A tyrosine sits on a helix of an AlpA family phage regulatory protein from Rhodobacterales, amid small and hydrophobic side chains and a few positive charges. This is the target site for a 79-residue minibinder. All structures and effects described here are computed, not measured.

The target: MEQETYPERLLPMDDVEAMTGKKRATIYRDIALGRFPAPVKSGGSSRWLLSELLGYIGELKAMRDGMREPAQ

The starting binder: SEEQKRLLREILENPEDPFESMREVRRYAEENLSPRNAEEFLAMGEALYIAVLSGSEKLRQVMEAALEDYEELDAEDNQ

Predicted starting complex, target first:
Amino acid sequence: MEQETYPERLLPMDDVEAMTGKKRATIYRDIALGRFPAPVKSGGSSRWLLSELLGYIGELKAMRDGMREPAQ
Amino acid sequence: SEEQKRLLREILENPEDPFESMREVRRYAEENLSPRNAEEFLAMGEALYIAVLSGSEKLRQVMEAALEDYEELDAEDNQ
Repeated sequence: MEQETYPERLLPMDDVEAMTGKKRATIYRDIALGRFPAPVKSGGSSRWLLSELLGYIGELKAMRDGMREPAQ
Repeated sequence: SEEQKRLLREILENPEDPFESMREVRRYAEENLSPRNAEEFLAMGEALYIAVLSGSEKLRQVMEAALEDYEELDAEDNQ
């Protein structure tokens, strides 16, 4: 899984806004509060890792749904 | 004009009194911006304020980049 997945994708702010529905100022405030993934630097520009954004969204879903346990 | 960007930068560059800098940001928003744009401008100011109070160099660098890309808010009355 770790080594055979497709390559990571770097997303600019516009894509992050579209994907999350958050405005950029809110994204930066949430980053400062530790509630949103921090960007990486790519050639002097801020970019976000797709895997981290999907993880963020997944955590929101888990919180909404409670701690759903699989049927064993 | 780049007055909004200048006010926001004061939060980062004058850490001796970030509270006063944030008060100026809030005053500007109330007097000059629509409620929608005021909310967004204030959110940016809060991000910078938190970054300064945290003392985190990494977070400061993130906010420096955000401020470089900041665009003045004023859908109808941009100066």

The binder meets the site with its third and fourth helices. Every edit changes a binder residue, and each trial builds on, and is compared with, the best design so far.

Val62, on the binder's fourth helix, rests against the target's Tyr28 and Pro39. Does Val62Ile make predicted binding tighter, looser or the same?

Prediction: Tighter, and the edit is kept. Isoleucine touches the same partners, and its extra carbon probably fills the space beside their rings better.

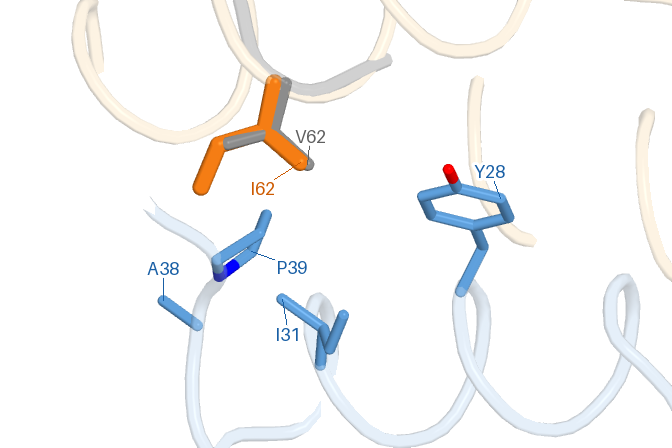
Val62Ile beside Tyr28 and Pro39, with the old side chain gray, the new one orange and target residues blue. In every panel, a dashed line is a polar contact in that particular model; the text goes by what most predictions agree on, which may be fewer bonds.

Ala47, on the third helix, lies against the target's Tyr28 and Arg29, while Arg60 has no lasting contact. Is complex formation favoured or disfavoured by Ala47Leu/Arg60Lys?

Prediction: Strongly disfavoured. No reliable bound arrangement emerges. Leucine may be too bulky here, though the edits are not tested separately.

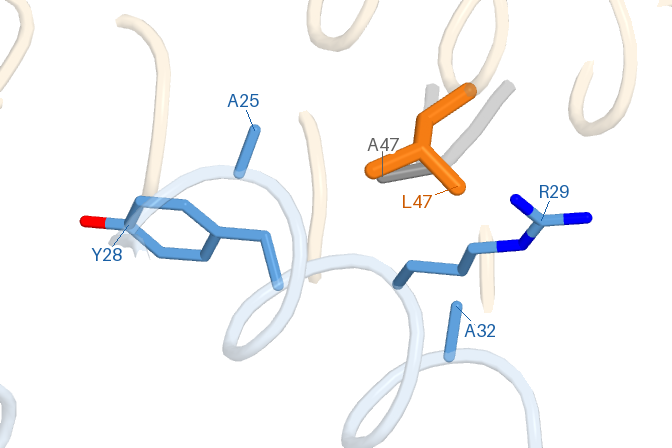
Ala47Leu near the target's Tyr28 and Arg29.

On the same helix, Met44 touches the target's Ala25 and Tyr28, and Ile50 its Ala32 and Leu33. Is binding enhanced in the Met44Leu/Ile50Glu variant?

Prediction: No, greatly diminished. The binder's placement becomes uncertain. Glutamate brings charge to a hydrophobic patch, and branched leucine may fit less easily than flexible methionine.

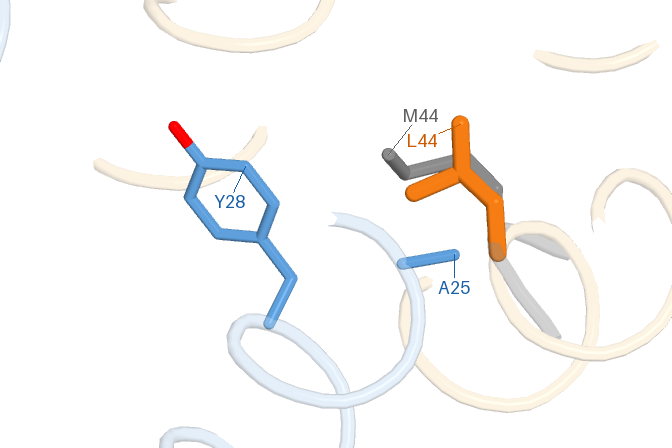
Met44Leu, overlaid on the earlier pose, with the target's Ala25 and Tyr28.

Assume Ala47Ser is introduced alone, at the position facing the target's Tyr28 and Arg29. Is binding expected to drop?

Prediction: Yes, steeply. Just an added hydroxyl leaves the model unsure of the complex. This suggests a snug spot where a polar group cannot make up for the water it loses.

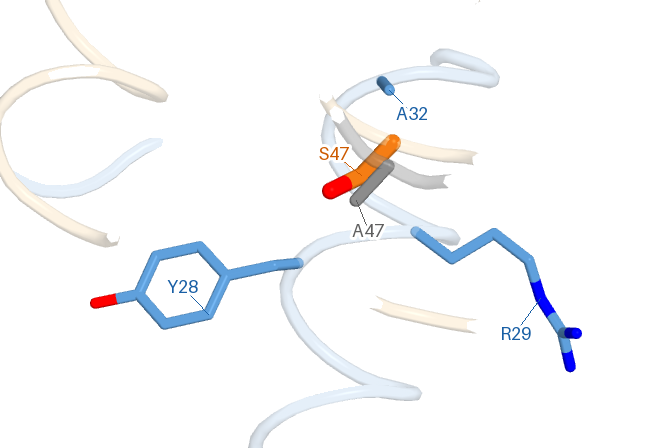
Ala47Ser near the target's Tyr28, Arg29 and Ala32.

The binder's Glu40 meets the target's Lys23 and Ala25, and its Leu59, on the fourth helix, covers Ile31 and Ala32. What is the verdict on Glu40Asp/Leu59Thr: tighter, looser or the same?

Prediction: Much looser. No dependable pose remains. Both side chains shorten, and threonine adds polarity, so either may fail to preserve its contacts.

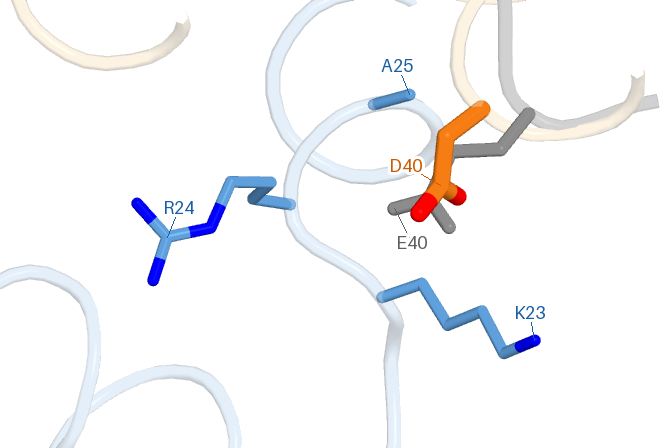
Glu40Asp, overlaid on the earlier pose, with the target's Lys23, Arg24 and Ala25.

Does Ala47Asp/Ala65Lys favour or disfavour the complex? Ala47 sits against the target's Tyr28 and Arg29, whereas Ala65 only grazes its Ser46.

Prediction: It heavily disfavours it. The interface is left unresolved. Although aspartate could in principle pair with Arg29, burying a charge where even serine fares badly is the likelier problem.

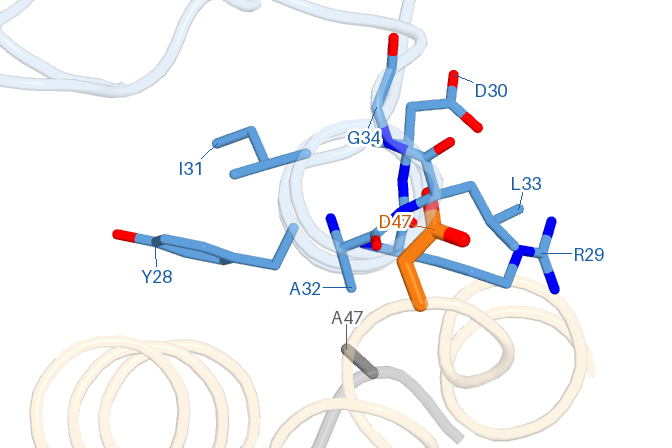
Ala47Asp, overlaid on the earlier pose, near the target's Tyr28 and Arg29.

Ala66, on the fourth helix, touches the target's Tyr28. Does Ala66Ser enhance binding?

Prediction: No, it diminishes it. Serine still meets Tyr28, but its hydroxyl probably suits the ring less well than a plain methyl group does.

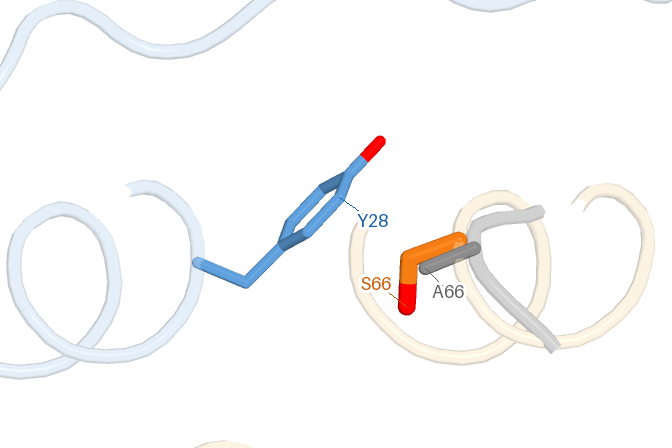
Ala66Ser beside the target's Tyr28.

The binder's Arg36 lies near the target's like-charged Lys23, and its Met63 lies across Tyr28 and Ala32. Suppose Arg36Gln/Met63Phe is made: should binding drop?

Prediction: Yes, sharply. The model cannot place the binder with confidence. Glutamine should ease the repulsion, so suspicion falls on the rigid phenylalanine ring, without proof.

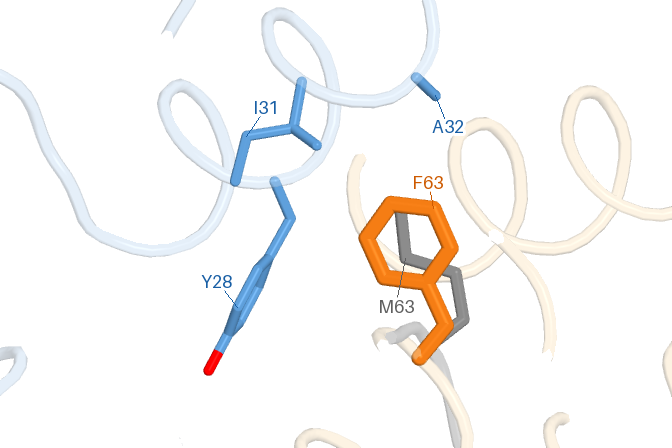
Met63Phe near the target's Tyr28, Ile31 and Ala32.

Leu59Phe changes only the residue covering the target's Ile31 and Ala32. Is binding tighter, looser or the same?

Prediction: Far looser. No trustworthy complex forms. Phenylalanine is hydrophobic too, so this patch seems to select for shape as well.

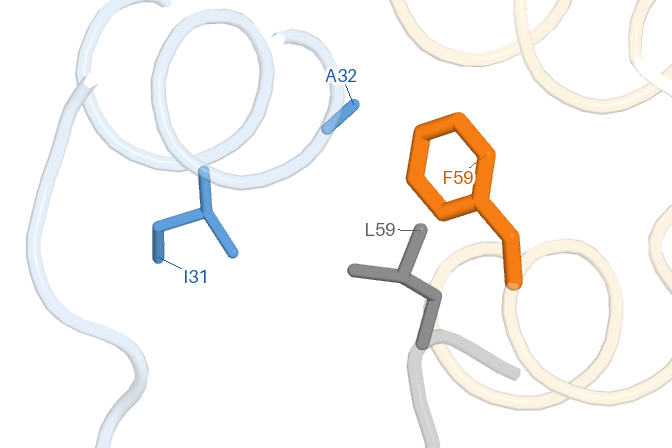
Leu59Phe beside the target's Ile31 and Ala32.

Ala43, on the third helix, touches the target's Ala25; Leu59 meets Ile31 and Ala32; Ile62 meets Tyr28 and Pro39. Is association favoured or disfavoured by Ala43Glu/Leu59Val/Ile62Thr?

Prediction: Strongly disfavoured. The pose is again in doubt. Valine and threonine both remove hydrophobic surface while glutamate adds charge, and their effects cannot be separated.

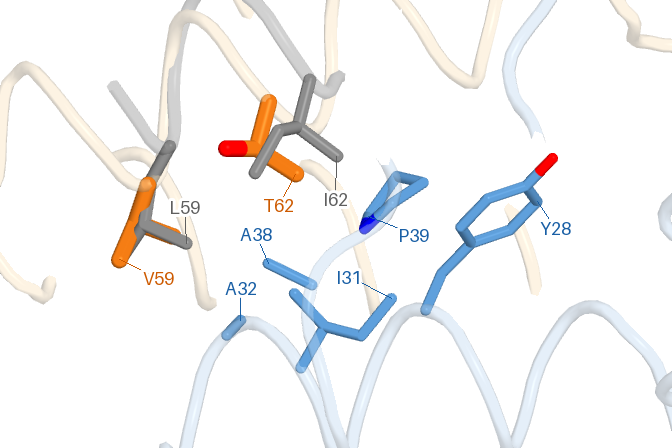
Ile62Thr and Leu59Val near the target's Tyr28, Ile31, Ala32 and Pro39.

Is binding enhanced by Glu40Met/Leu59Met/Glu68Arg? Glu40 adjoins the target's Lys23 and Ala25, Leu59 its Ile31 and Ala32, and Glu68 has no regular partner.

Prediction: No, much diminished. The model settles on no convincing interface. Losing an acid near Lys23 could matter, as could losing leucine's branched shape.

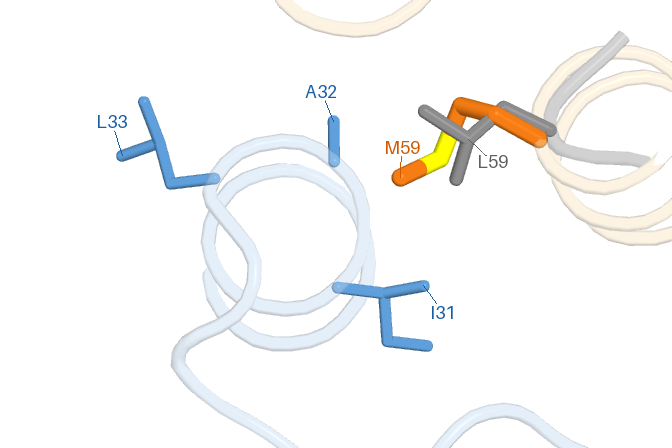
Leu59Met, overlaid on the earlier pose, with the target's Ile31, Ala32 and Leu33.

Ile50 and Leu59 together cover the target's Ile31, Ala32 and Leu33. With Ile50Gln/Leu59Ala, is binding expected to drop?

Prediction: Yes, by a wide margin. The bound arrangement becomes unreliable. One side chain turns polar and the other shrinks, probably leaving this hydrophobic stretch poorly covered.

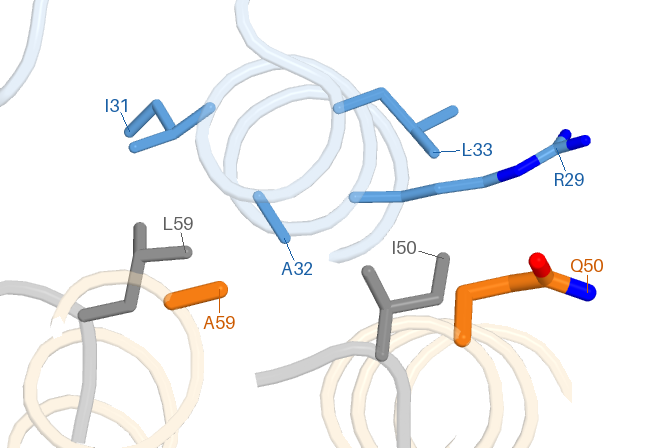
Ile50Gln and Leu59Ala near the target's Ile31, Ala32 and Leu33.

Ala66Val enlarges a side chain that touches the target's Tyr28. Tighter, looser or the same?

Prediction: Much looser. Unlike serine, valine leaves no credible pose. Its branching probably crowds the ring, and it is also less suited to a helix than alanine.

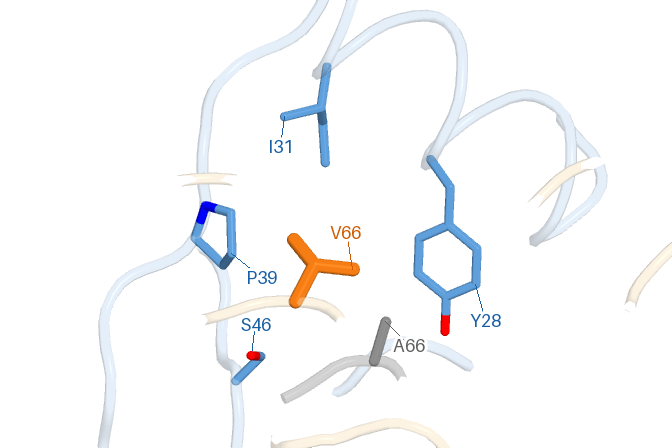
Ala66Val near the target's Tyr28, Ile31, Pro39 and Ser46.

Ala43 faces the target's Ala25, Met63 spans Tyr28 and Ala32, and Glu68 makes no consistent contact. Does Ala43Asp/Met63Phe/Glu68Asn favour or disfavour the complex?

Prediction: It strongly disfavours it. The binder's position is uncertain. Phenylalanine at 63 again accompanies a loss, but aspartate, charged and poor in helices, could also be responsible.

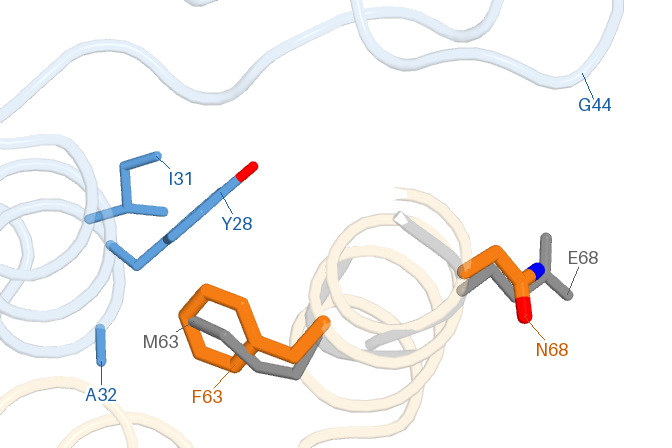
Met63Phe and Glu68Asn, with the target's Tyr28, Ile31, Ala32 and Gly44.

Ala43 touches the target's Ala25, and Gln61, on the fourth helix, has no stable partner. Does Ala43Thr/Gln61Ala enhance binding?

Prediction: Yes, greatly, and both edits are carried forward. Thr43 keeps Ala25 and also reaches Arg29, while Ala61 stays out of contact. A modest, uncharged extension of the interface is a plausible cause, though alanine may help by stabilising its helix.

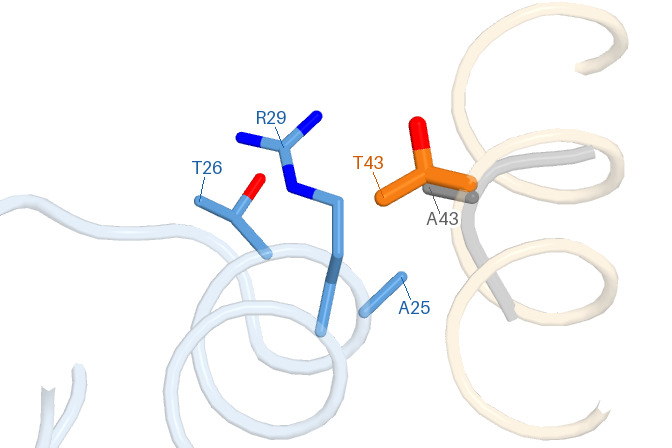
Ala43Thr near the target's Ala25, Thr26 and Arg29.

Ala65 now brushes the target's Lys41 and Ser46. If Ala65Tyr is introduced, should binding drop?

Prediction: No, it stays about level, and the edit is not retained. Tyrosine lies against Lys41 and hydrogen-bonds to it. At the edge of the site, such contacts may be worth little more than the water they replace.

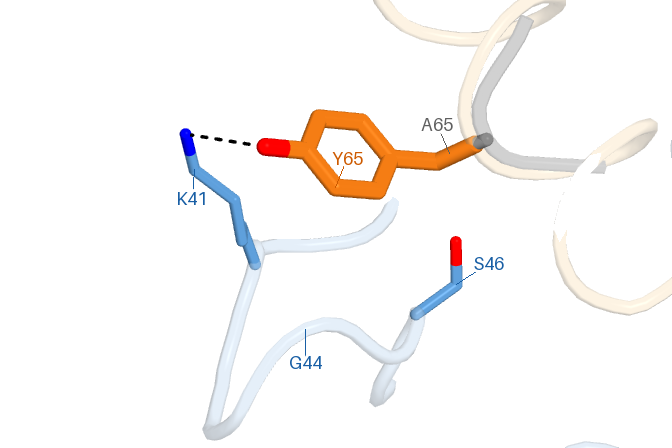
Ala65Tyr near the target's Lys41, Gly44 and Ser46.

Glu46, on the third helix, forms a salt bridge with the target's Arg29, and Ala66 touches Tyr28. Is binding with Glu46Ser/Ala66Thr tighter, looser or the same?

Prediction: Far looser. No secure pose is found. Serine gives up the charge pair, but threonine branches like valine and might account for the loss by itself.

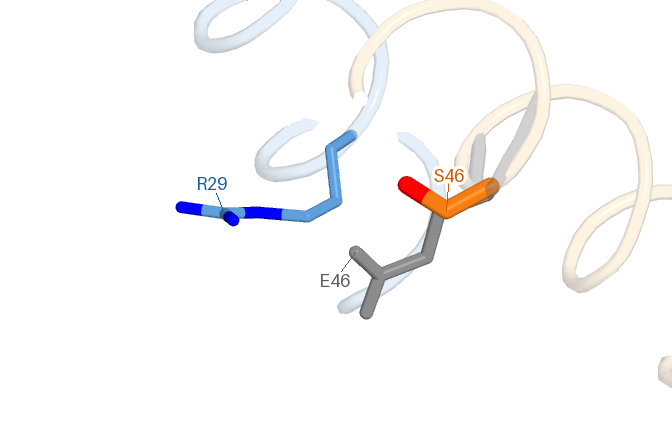
Glu46Ser, overlaid on the earlier pose, with the target's Arg29.

Pro18 on the second helix and Glu39 and Leu53 on the third all lack persistent target contacts. Is the complex favoured or disfavoured by Pro18Ala/Glu39Ala/Leu53Glu?

Prediction: Favoured, and all three edits are kept. The new residues make no steady contact either, so contacts do not explain the gain. An effect on the binder's own fold is possible.

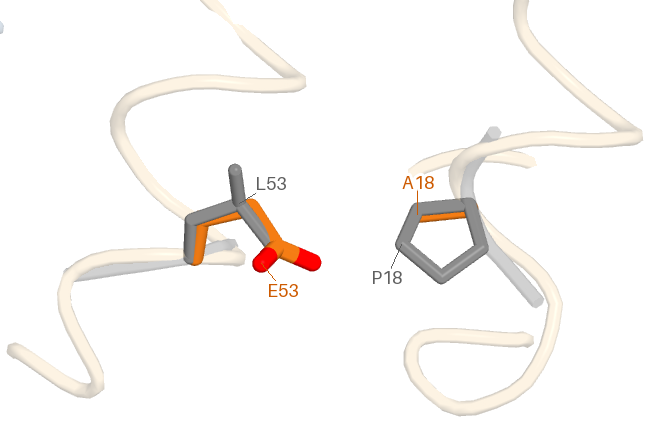
Pro18Ala and Leu53Glu, with no target residue near enough to draw.

This design is the best overall, with a confidently modelled interface and predicted binding far better than at the start. It carries Pro18Ala/Glu39Ala/Ala43Thr/Leu53Glu/Gln61Ala/Val62Ile.

The final binder: SEEQKRLLREILENPEDAFESMREVRRYAEENLSPRNAAEFLTMGEALYIAVESGSEKLRAIMEAALEDYEELDAEDNQ

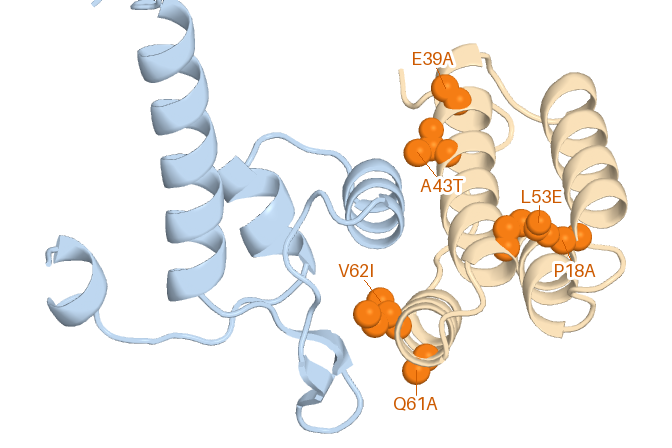
The final complex, with the target pale blue, the binder pale orange and the side chains changed from the start as orange spheres.

The predictions favour a close-fitting hydrophobic surround for the target's Tyr28. The binder supplies it with small alanines at 47 and 66, flexible methionines at 44 and 63, and isoleucine at 62, which in the final model also reaches Ile31. Ile50 and Leu59 extend the cover over the target's Ile31, Ala32 and Leu33.

Toward the target's positive residues, the favoured design places Thr43 against Ala25 and Arg29. Its Glu40 meets Lys23 and hydrogen-bonds to the backbone of Ala25, and its Glu46 lies against Arg29, though without the earlier salt bridge.

The predictions argue most directly against added bulk or polarity at binder positions 47 and 66, and against phenylalanine at 59. Combined edits also cast doubt on other replacements for Leu59, polar residues at 50, phenylalanine at 63 and acids at 43. An extra hydrogen bond at the rim brings no clear predicted gain, so a close fit around Tyr28 comes first.